The target is the initiation-specific alpha-1,6-mannosyltransferase from Hypocreomycetidae.

Target sequence: MLTPRRALGRGGLCSHPYNAAALPVLKADFFRYLILLARGGIYSDIDTYAIRSALDWVPDRIPTTSIGLVIGIEADPDRPDWHDWYSRRIQFCQWTIQAKPGHPVLRDIVARITEETLRRVKAGQLSKVMDDNVVEFTGPAVWTDTVFDYLNDARYFDMAHSKGPIDWRNFTGMEQSKKVGDVVVLPITSFSPGVQQMGAKDDDDPMAFVKHEFEGTWKPEALRHIGENND

Starting minibinder sequence: GDAADDFVIFMELFRRFIRAMDDDEDDEKNEELLEEFGKFADRFFENMDSGDFEDVLEDIIEEMEDFVKKNFPGVDVAEFLLEFDD

Predicted starting complex, target first:
Amino acid sequence: MLTPRRALGRGGLCSHPYNAAALPVLKADFFRYLILLARGGIYSDIDTYAIRSALDWVPDRIPTTSIGLVIGIEADPDRPDWHDWYSRRIQFCQWTIQAKPGHPVLRDIVARITEETLRRVKAGQLSKVMDDNVVEFTGPAVWTDTVFDYLNDARYFDMAHSKGPIDWRNFTGMEQSKKVGDVVVLPITSFSPGVQQMGAKDDDDPMAFVKHEFEGTWKPEALRHIGENND
Amino acid sequence: GDAADDFVIFMELFRRFIRAMDDDEDDEKNEELLEEFGKFADRFFENMDSGDFEDVLEDIIEEMEDFVKKNFPGVDVAEFLLEFDD
Repeated sequence: MLTPRRALGRGGLCSHPYNAAALPVLKADFFRYLILLARGGIYSDIDTYAIRSALDWVPDRIPTTSIGLVIGIEADPDRPDWHDWYSRRIQFCQWTIQAKPGHPVLRDIVARITEETLRRVKAGQLSKVMDDNVVEFTGPAVWTDTVFDYLNDARYFDMAHSKGPIDWRNFTGMEQSKKVGDVVVLPITSFSPGVQQMGAKDDDDPMAFVKHEFEGTWKPEALRHIGENND
Repeated sequence: GDAADDFVIFMELFRRFIRAMDDDEDDEKNEELLEEFGKFADRFFENMDSGDFEDVLEDIIEEMEDFVKKNFPGVDVAEFLLEFDD
């Protein structure tokens, strides 16, 4: 075996307790993006239930060949004190995502999480961050930032003919799906029905697609049965 | 932690593979490579909660290193690991 662990010796990184405490959260959050990047399809947390078929998520008039990513709003707190409860003014759902394999957003989030992990491991701070601020490291904040950065990336969007940067103002209060380039954004009702304090409608609404009943726990076999083609 | 160290190694090998694939700009080759690379993600997924995770992850890392060296021989897959050894 020619692994670097033998080159590092017996007392190297392996004995540092900070890595062991962080592993469960990092594994679960990183893996969702890894498998979507490699295989595409639909990722959904184990505690979710499909209300309507994924074929209904996007209006029939939108060609499936034009879609690379389907996401939903999980939080849209229209209140002055939203900073006390939420990390971003609009948060995209990370526990249900549909994507084509190799999508640029997925490549970016994998790189961001990896780079930050290495930085914190070298600083001896991985466990502290996982205890204190997972939302910014692997959670919905970094996911939301990555999506917005993609939507404003001149490599993928014609910024010369844009009305300006895309931010939360383009999505707040929406009740129907919205397409920006190859990204379809679903309203809060779609993946978070019944969250009435944010204006979500109930499970019987035509836009209600997925329901989250418990805090997410990764379930390995769910991804094997969801592989589908967005082409 | 052996498993924790190995997971960080796995993450960095994955990132280096993706970067090399993006730099190559051969879309047909990259689709084939991403499909093959997905087998490592599948094995990770199948074993991430098992009692064998440490041993399986070591094997995955070794095979990933070989895969990256074979397909992108200019990519240094070993050097970054020395950065963890102060």

Every structure and outcome here is a computed prediction of the interface, not a laboratory measurement.

Q: Phe7, in the binder's first helix, rests against target Leu23, Leu26, Lys27 and Phe30. What does F7Y do to the starting template?

A: Predicted binding is reduced. Tyr7 hydrogen-bonds to the backbone of target Leu26 and Lys27 but loses Phe30, suggesting that this largely nonpolar site prefers a ring without a hydroxyl.

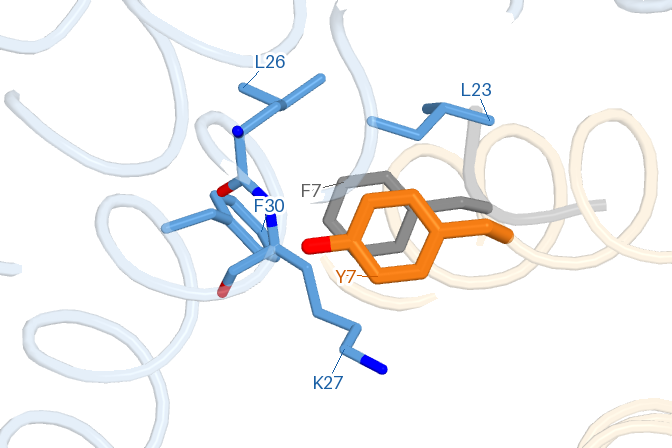
F7Y beside target Leu23, Leu26, Lys27 and Phe30, with the old side chain gray, the new one orange and target residues blue. In every panel, a dashed line is a polar contact in that particular model; the text goes by what most predictions agree on, which may be fewer bonds.

Q: Binder Ile9 grazes target Arg5, and Phe45, in helix 2, lies against target Phe31. How do I9D and F45Y fare?

A: The pair is predicted to impair binding. Tyr45 keeps Phe31, but Asp9 finds no stable partner, and binder Asp5 loses its packing with target Leu13 and Cys14. Either replacement could be responsible.

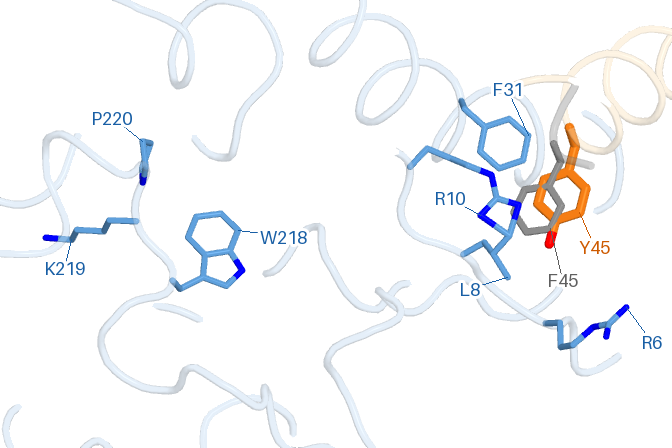
F45Y with target Phe31, Trp218, Lys219 and Pro220.

Q: In helix 1, binder Ala3 brushes target Leu23, Ala4 brushes Ala20 and Leu23, and Asp6 forms a salt bridge with Arg5. What follows from A3L, A4Y and D6Y?

A: This candidate is expected to reduce affinity. Leu3 and Tyr4 both meet target Leu23, and Tyr4 reaches Leu126, but Tyr6 has no lasting contact. The lost salt bridge may outweigh the added packing.

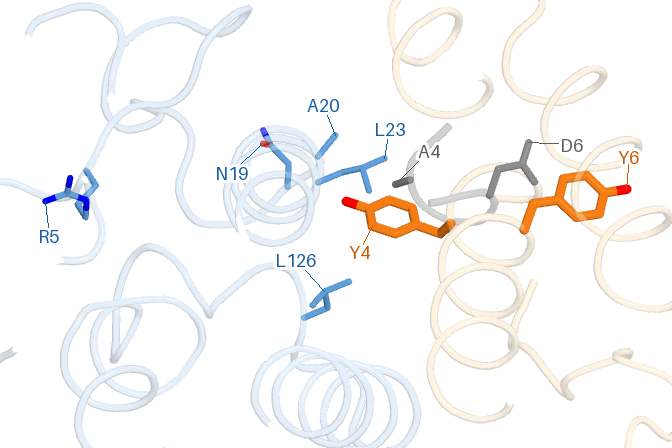
A4Y and D6Y near target Arg5, Leu23 and Leu126.

Q: On helix 2, binder Asp42 pairs with target Arg39, while Phe45 contacts Phe31. What about D42N with F45L?

A: Predicted binding is greatly reduced, and the binder cannot be placed reliably. Removing the charge opposite Arg39 may contribute, but the replacements are not tested separately.

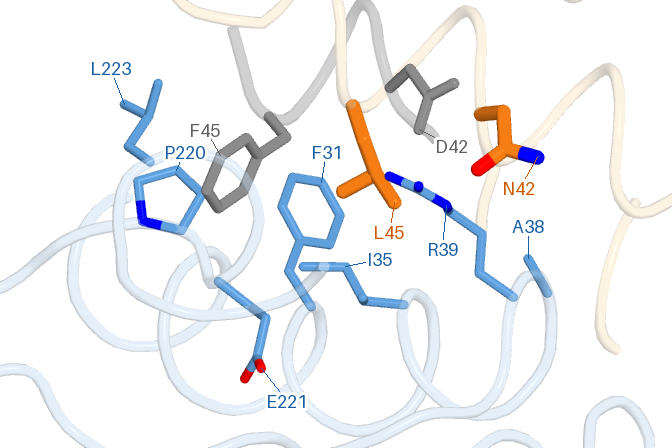
D42N and F45L near target Phe31, Ile35 and Arg39.

Q: Binder Ala3 lightly contacts target Leu23, Glu12 sits against Leu118, and Glu62, in helix 3, skims Met1 and Thr3. How does a candidate with A3L, E12R and E62R compare?

A: It is predicted to impair binding severely, leaving the arrangement of the complex uncertain. The charge reversals might disfavor a target surface bearing several arginines, though no single replacement can be blamed.

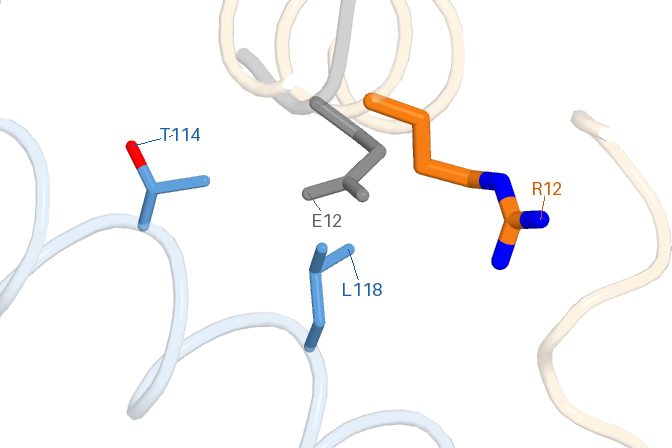
E12R beside target Thr114 and Leu118.

Q: Binder Glu35, in helix 2, has a backbone hydrogen bond with target Arg39. What is the effect of E35D?

A: Predicted binding is improved, and this candidate becomes the template. Asp35 keeps the hydrogen bond and adds a salt bridge to Arg39. The shorter side chain probably positions its carboxylate better.

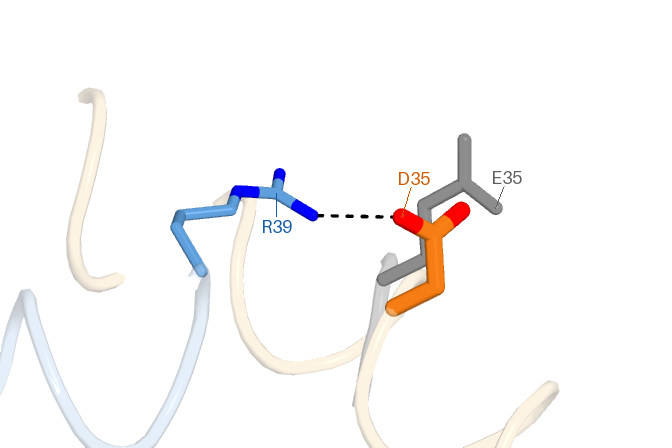
E35D beside target Arg39.

Q: Binder Asp22 forms a salt bridge with target Arg107, Phe45 touches Phe31, and the loop residue Met48 meets Lys27 through packing and a backbone hydrogen bond. What happens with D22T, F45I and M48Q?

A: The combination is expected to reduce affinity sharply, and no dependable binding position emerges. Losing a charge pair while altering nonpolar contacts may disturb too much at once.

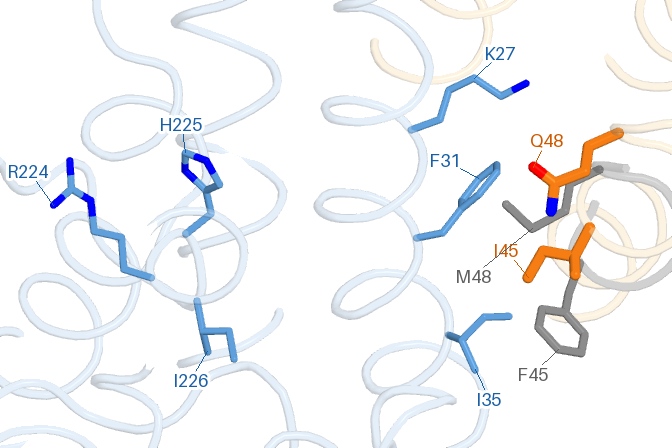
F45I and M48Q near target Lys27, Phe31 and Ile35.

Q: Binder Asp5 hydrogen-bonds to the backbone of target Cys14, Val8 contacts Cys14 and Leu118, and Gly38 just reaches Ala38 and Arg39. How do D5S, V8A and G38S turn out?

A: Predicted binding is much reduced, with no trustworthy placement of the binder. The smaller residues at 5 and 8 may loosen the hold on Cys14, or serine may crowd the space at 38.

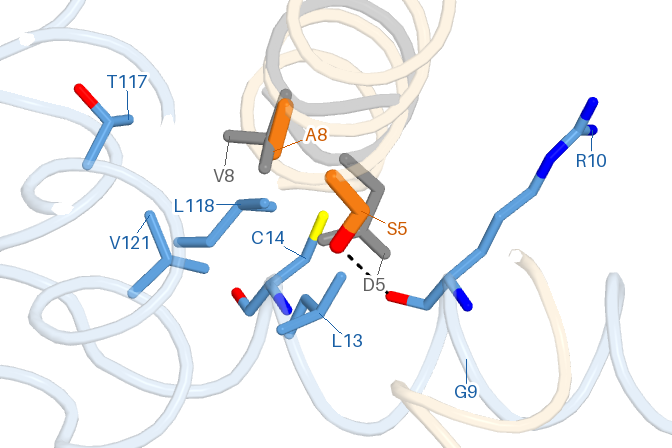
D5S and V8A near target Leu13, Cys14 and Leu118.

Q: In the template, binder Ala4 touches target Cys14, and Phe45 touches Phe31. What do A4I and F45E bring?

A: Together they are expected to enhance affinity, and both enter the template. Ile4 nestles among target Ala20, Leu23 and Leu126, while Glu45 retains Phe31. Binder Phe14 gains target Leu37 and Met48 gains Phe31, although Val8 loses Leu118 and Met11 loses Leu26. Filling the nonpolar patch with isoleucine plausibly helps, but its share is not isolated.

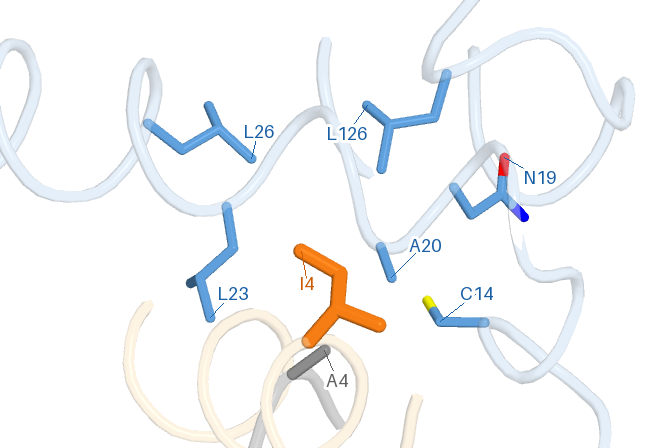
A4I among target Cys14, Ala20, Leu23 and Leu126.

Q: Binder Phe44, in helix 2, lies against target Lys27 and Phe31, and Glu45 also touches Phe31. What comes of F44N and E45Q?

A: These replacements are predicted to impair binding substantially. Gln45 reaches target Phe31 and Ile35, but Asn44 makes no sustained contact. The binder shifts, and its Asp35 loses the backbone hydrogen bond with target Arg39. Position 44 may need a hydrophobic side chain, though the lost charge at 45 could also matter.

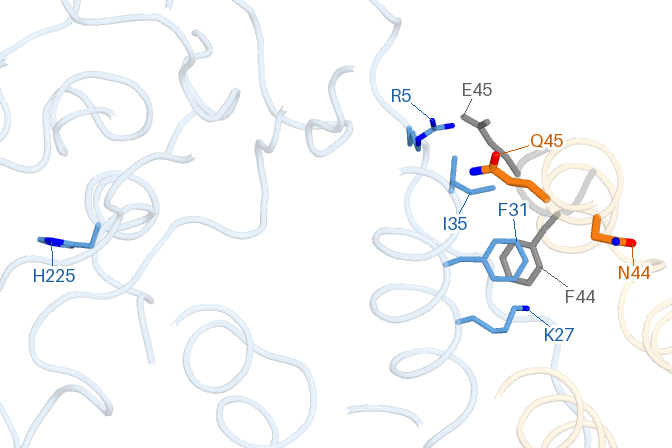
F44N and E45Q near target Lys27, Phe31 and Ile35.

Q: Binder Glu12, in helix 1, leans on target Leu118. How does E12M compare with the template?

A: Predicted binding is strongly reduced. Met12 still touches Leu118, so the local contact does not explain the result. Elsewhere, some packing is gained and some lost, and the backbone hydrogen bond between binder Asp35 and target Arg39 disappears. Glutamate's charge may matter, which would also fit the earlier candidate containing E12R.

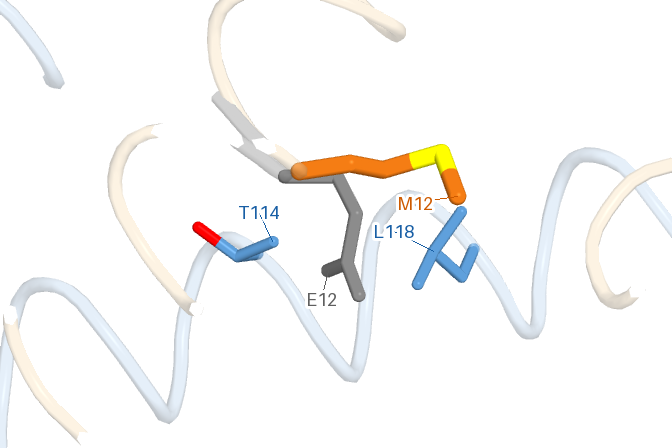
E12M beside target Thr114 and Leu118.

Q: Binder Phe10 contacts target Leu34. In helix 3, Phe53 contacts target Lys27, and Asp59 has no regular partner. What is the result of F10Y, F53I and D59I?

A: The candidate is expected to reduce affinity. None of the new residues holds a contact, and binder Phe7, Phe14 and Met48 also lose some packing. A new salt bridge from binder Asp49 to target Lys27 apparently cannot compensate.

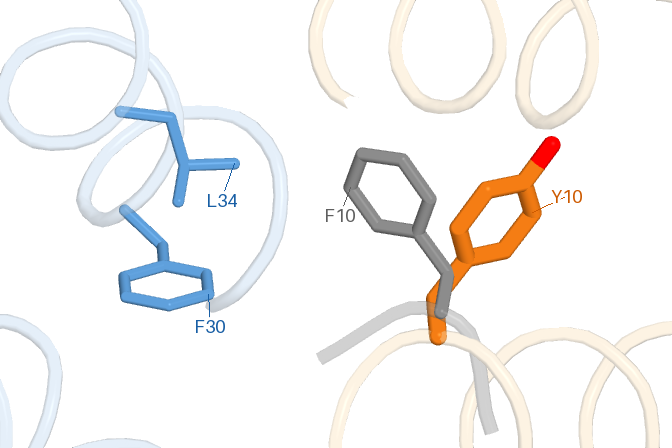
F10Y beside target Phe30 and Leu34.

Q: Binder Glu45 touches target Phe31, while the terminal Asp86 has no consistent target contact. What do E45I and D86E do?

A: Predicted binding is reduced, even though Ile45 touches both target Phe31 and Ile35 and binder Met11 regains Leu26. Glu86 remains unengaged. The contacts do not account for the decline, but a greasier residue at 45 seems no guarantee of benefit.

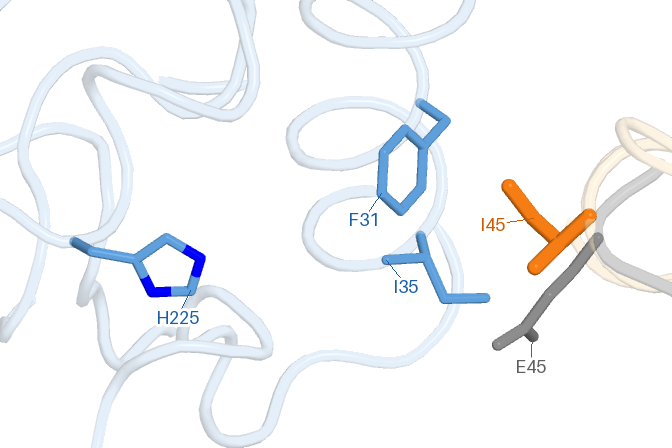
E45I near target Phe31, Ile35 and His225.

Q: Binder Phe14 contacts target Leu34 and Leu37, binder Leu34 contacts target Ala38 and Pro101, and binder Phe44 contacts target Lys27 and Phe31. How do F14V, L34V and F44L fare?

A: The set is predicted to improve binding and is carried into the template. Val14 keeps only target Leu34, Val34 only Ala38, and Leu44 only Phe31. Meanwhile, binder Ile4 gains target Ala22, Val8 gains Thr117, and Met11 regains Leu26. Smaller hydrophobic side chains may let helix 1 settle better, though the credit belongs to the group.

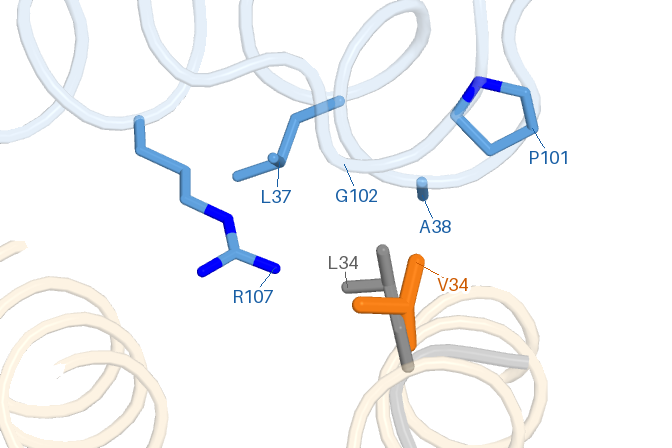
L34V near target Leu37, Ala38 and Pro101.

Q: The binder's loop residue Asp49 has no persistent partner, and Phe84, in helix 4, touches target Leu13, Leu118 and Lys122. What about D49E and F84Y?

A: Predicted binding is essentially unchanged, so the template stays. Glu49 is also unpaired, Tyr84 contacts target Val121 instead, and binder Val8 loses Cys14. This area may tolerate some rearrangement.

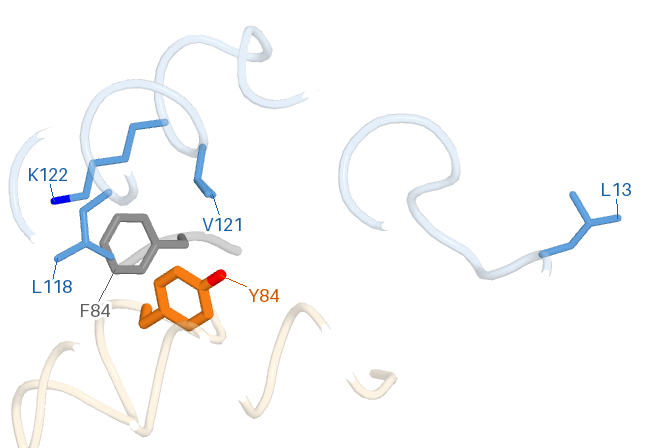
F84Y among target Leu13, Leu118, Val121 and Lys122.

The best design overall carries A4I, F14V, L34V, E35D, F44L and F45E. Its predicted binding is greatly improved over the start, and its interface is modelled with confidence.

Final sequence: GDAIDDFVIFMELVRRFIRAMDDDEDDEKNEELVDEFGKFADRLEENMDSGDFEDVLEDIIEEMEDFVKKNFPGVDVAEFLLEFDD

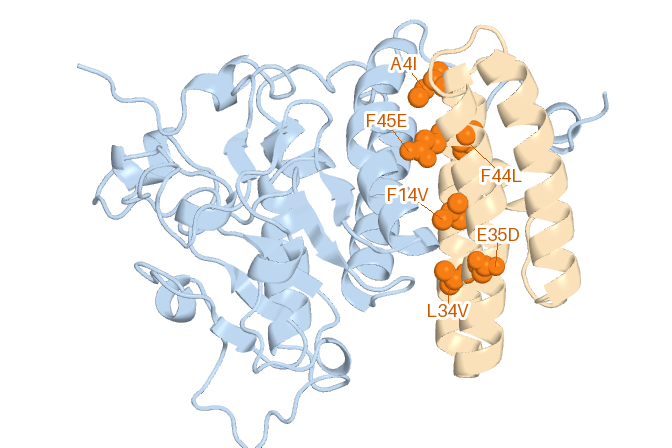
The final complex, with the target pale blue, the binder pale orange and side chains that differ from the start as orange spheres.

The predictions favor a hydrophobic face on binder helix 1. Ile4 fills the patch at target Ala20, Leu23 and Leu126, while Phe7 and Met11 cover Leu26 and Phe30. Val8 reaches target Cys14 and Leu118, and Phe10 and Val14 meet Leu34. Beyond that helix, binder Leu44, Met48 and Phe53 cover target Phe31 and Lys27, and Phe84 meets Leu13 and Leu118. Moderate nonpolar side chains suffice at binder positions 14, 34 and 44 when introduced together.

Around this core, the predictions favor acids facing the target's arginines: binder Asp6 with Arg5, Asp22 with Arg107, and Asp35 and Asp42 with Arg39. Binder Arg15 and Arg19 pair with target Glu115, and Asp5 hydrogen-bonds to the backbone of Cys14. Glutamate is retained at binder positions 12 and 45, although its contacts do not show why it would suit them.

The clearest things to avoid, from single replacements, are tyrosine at binder position 7 and methionine at 12. Combined replacements also argue, less firmly, against removing the acids that face arginines, making position 44 polar, or giving up the phenylalanines at 10 and 53.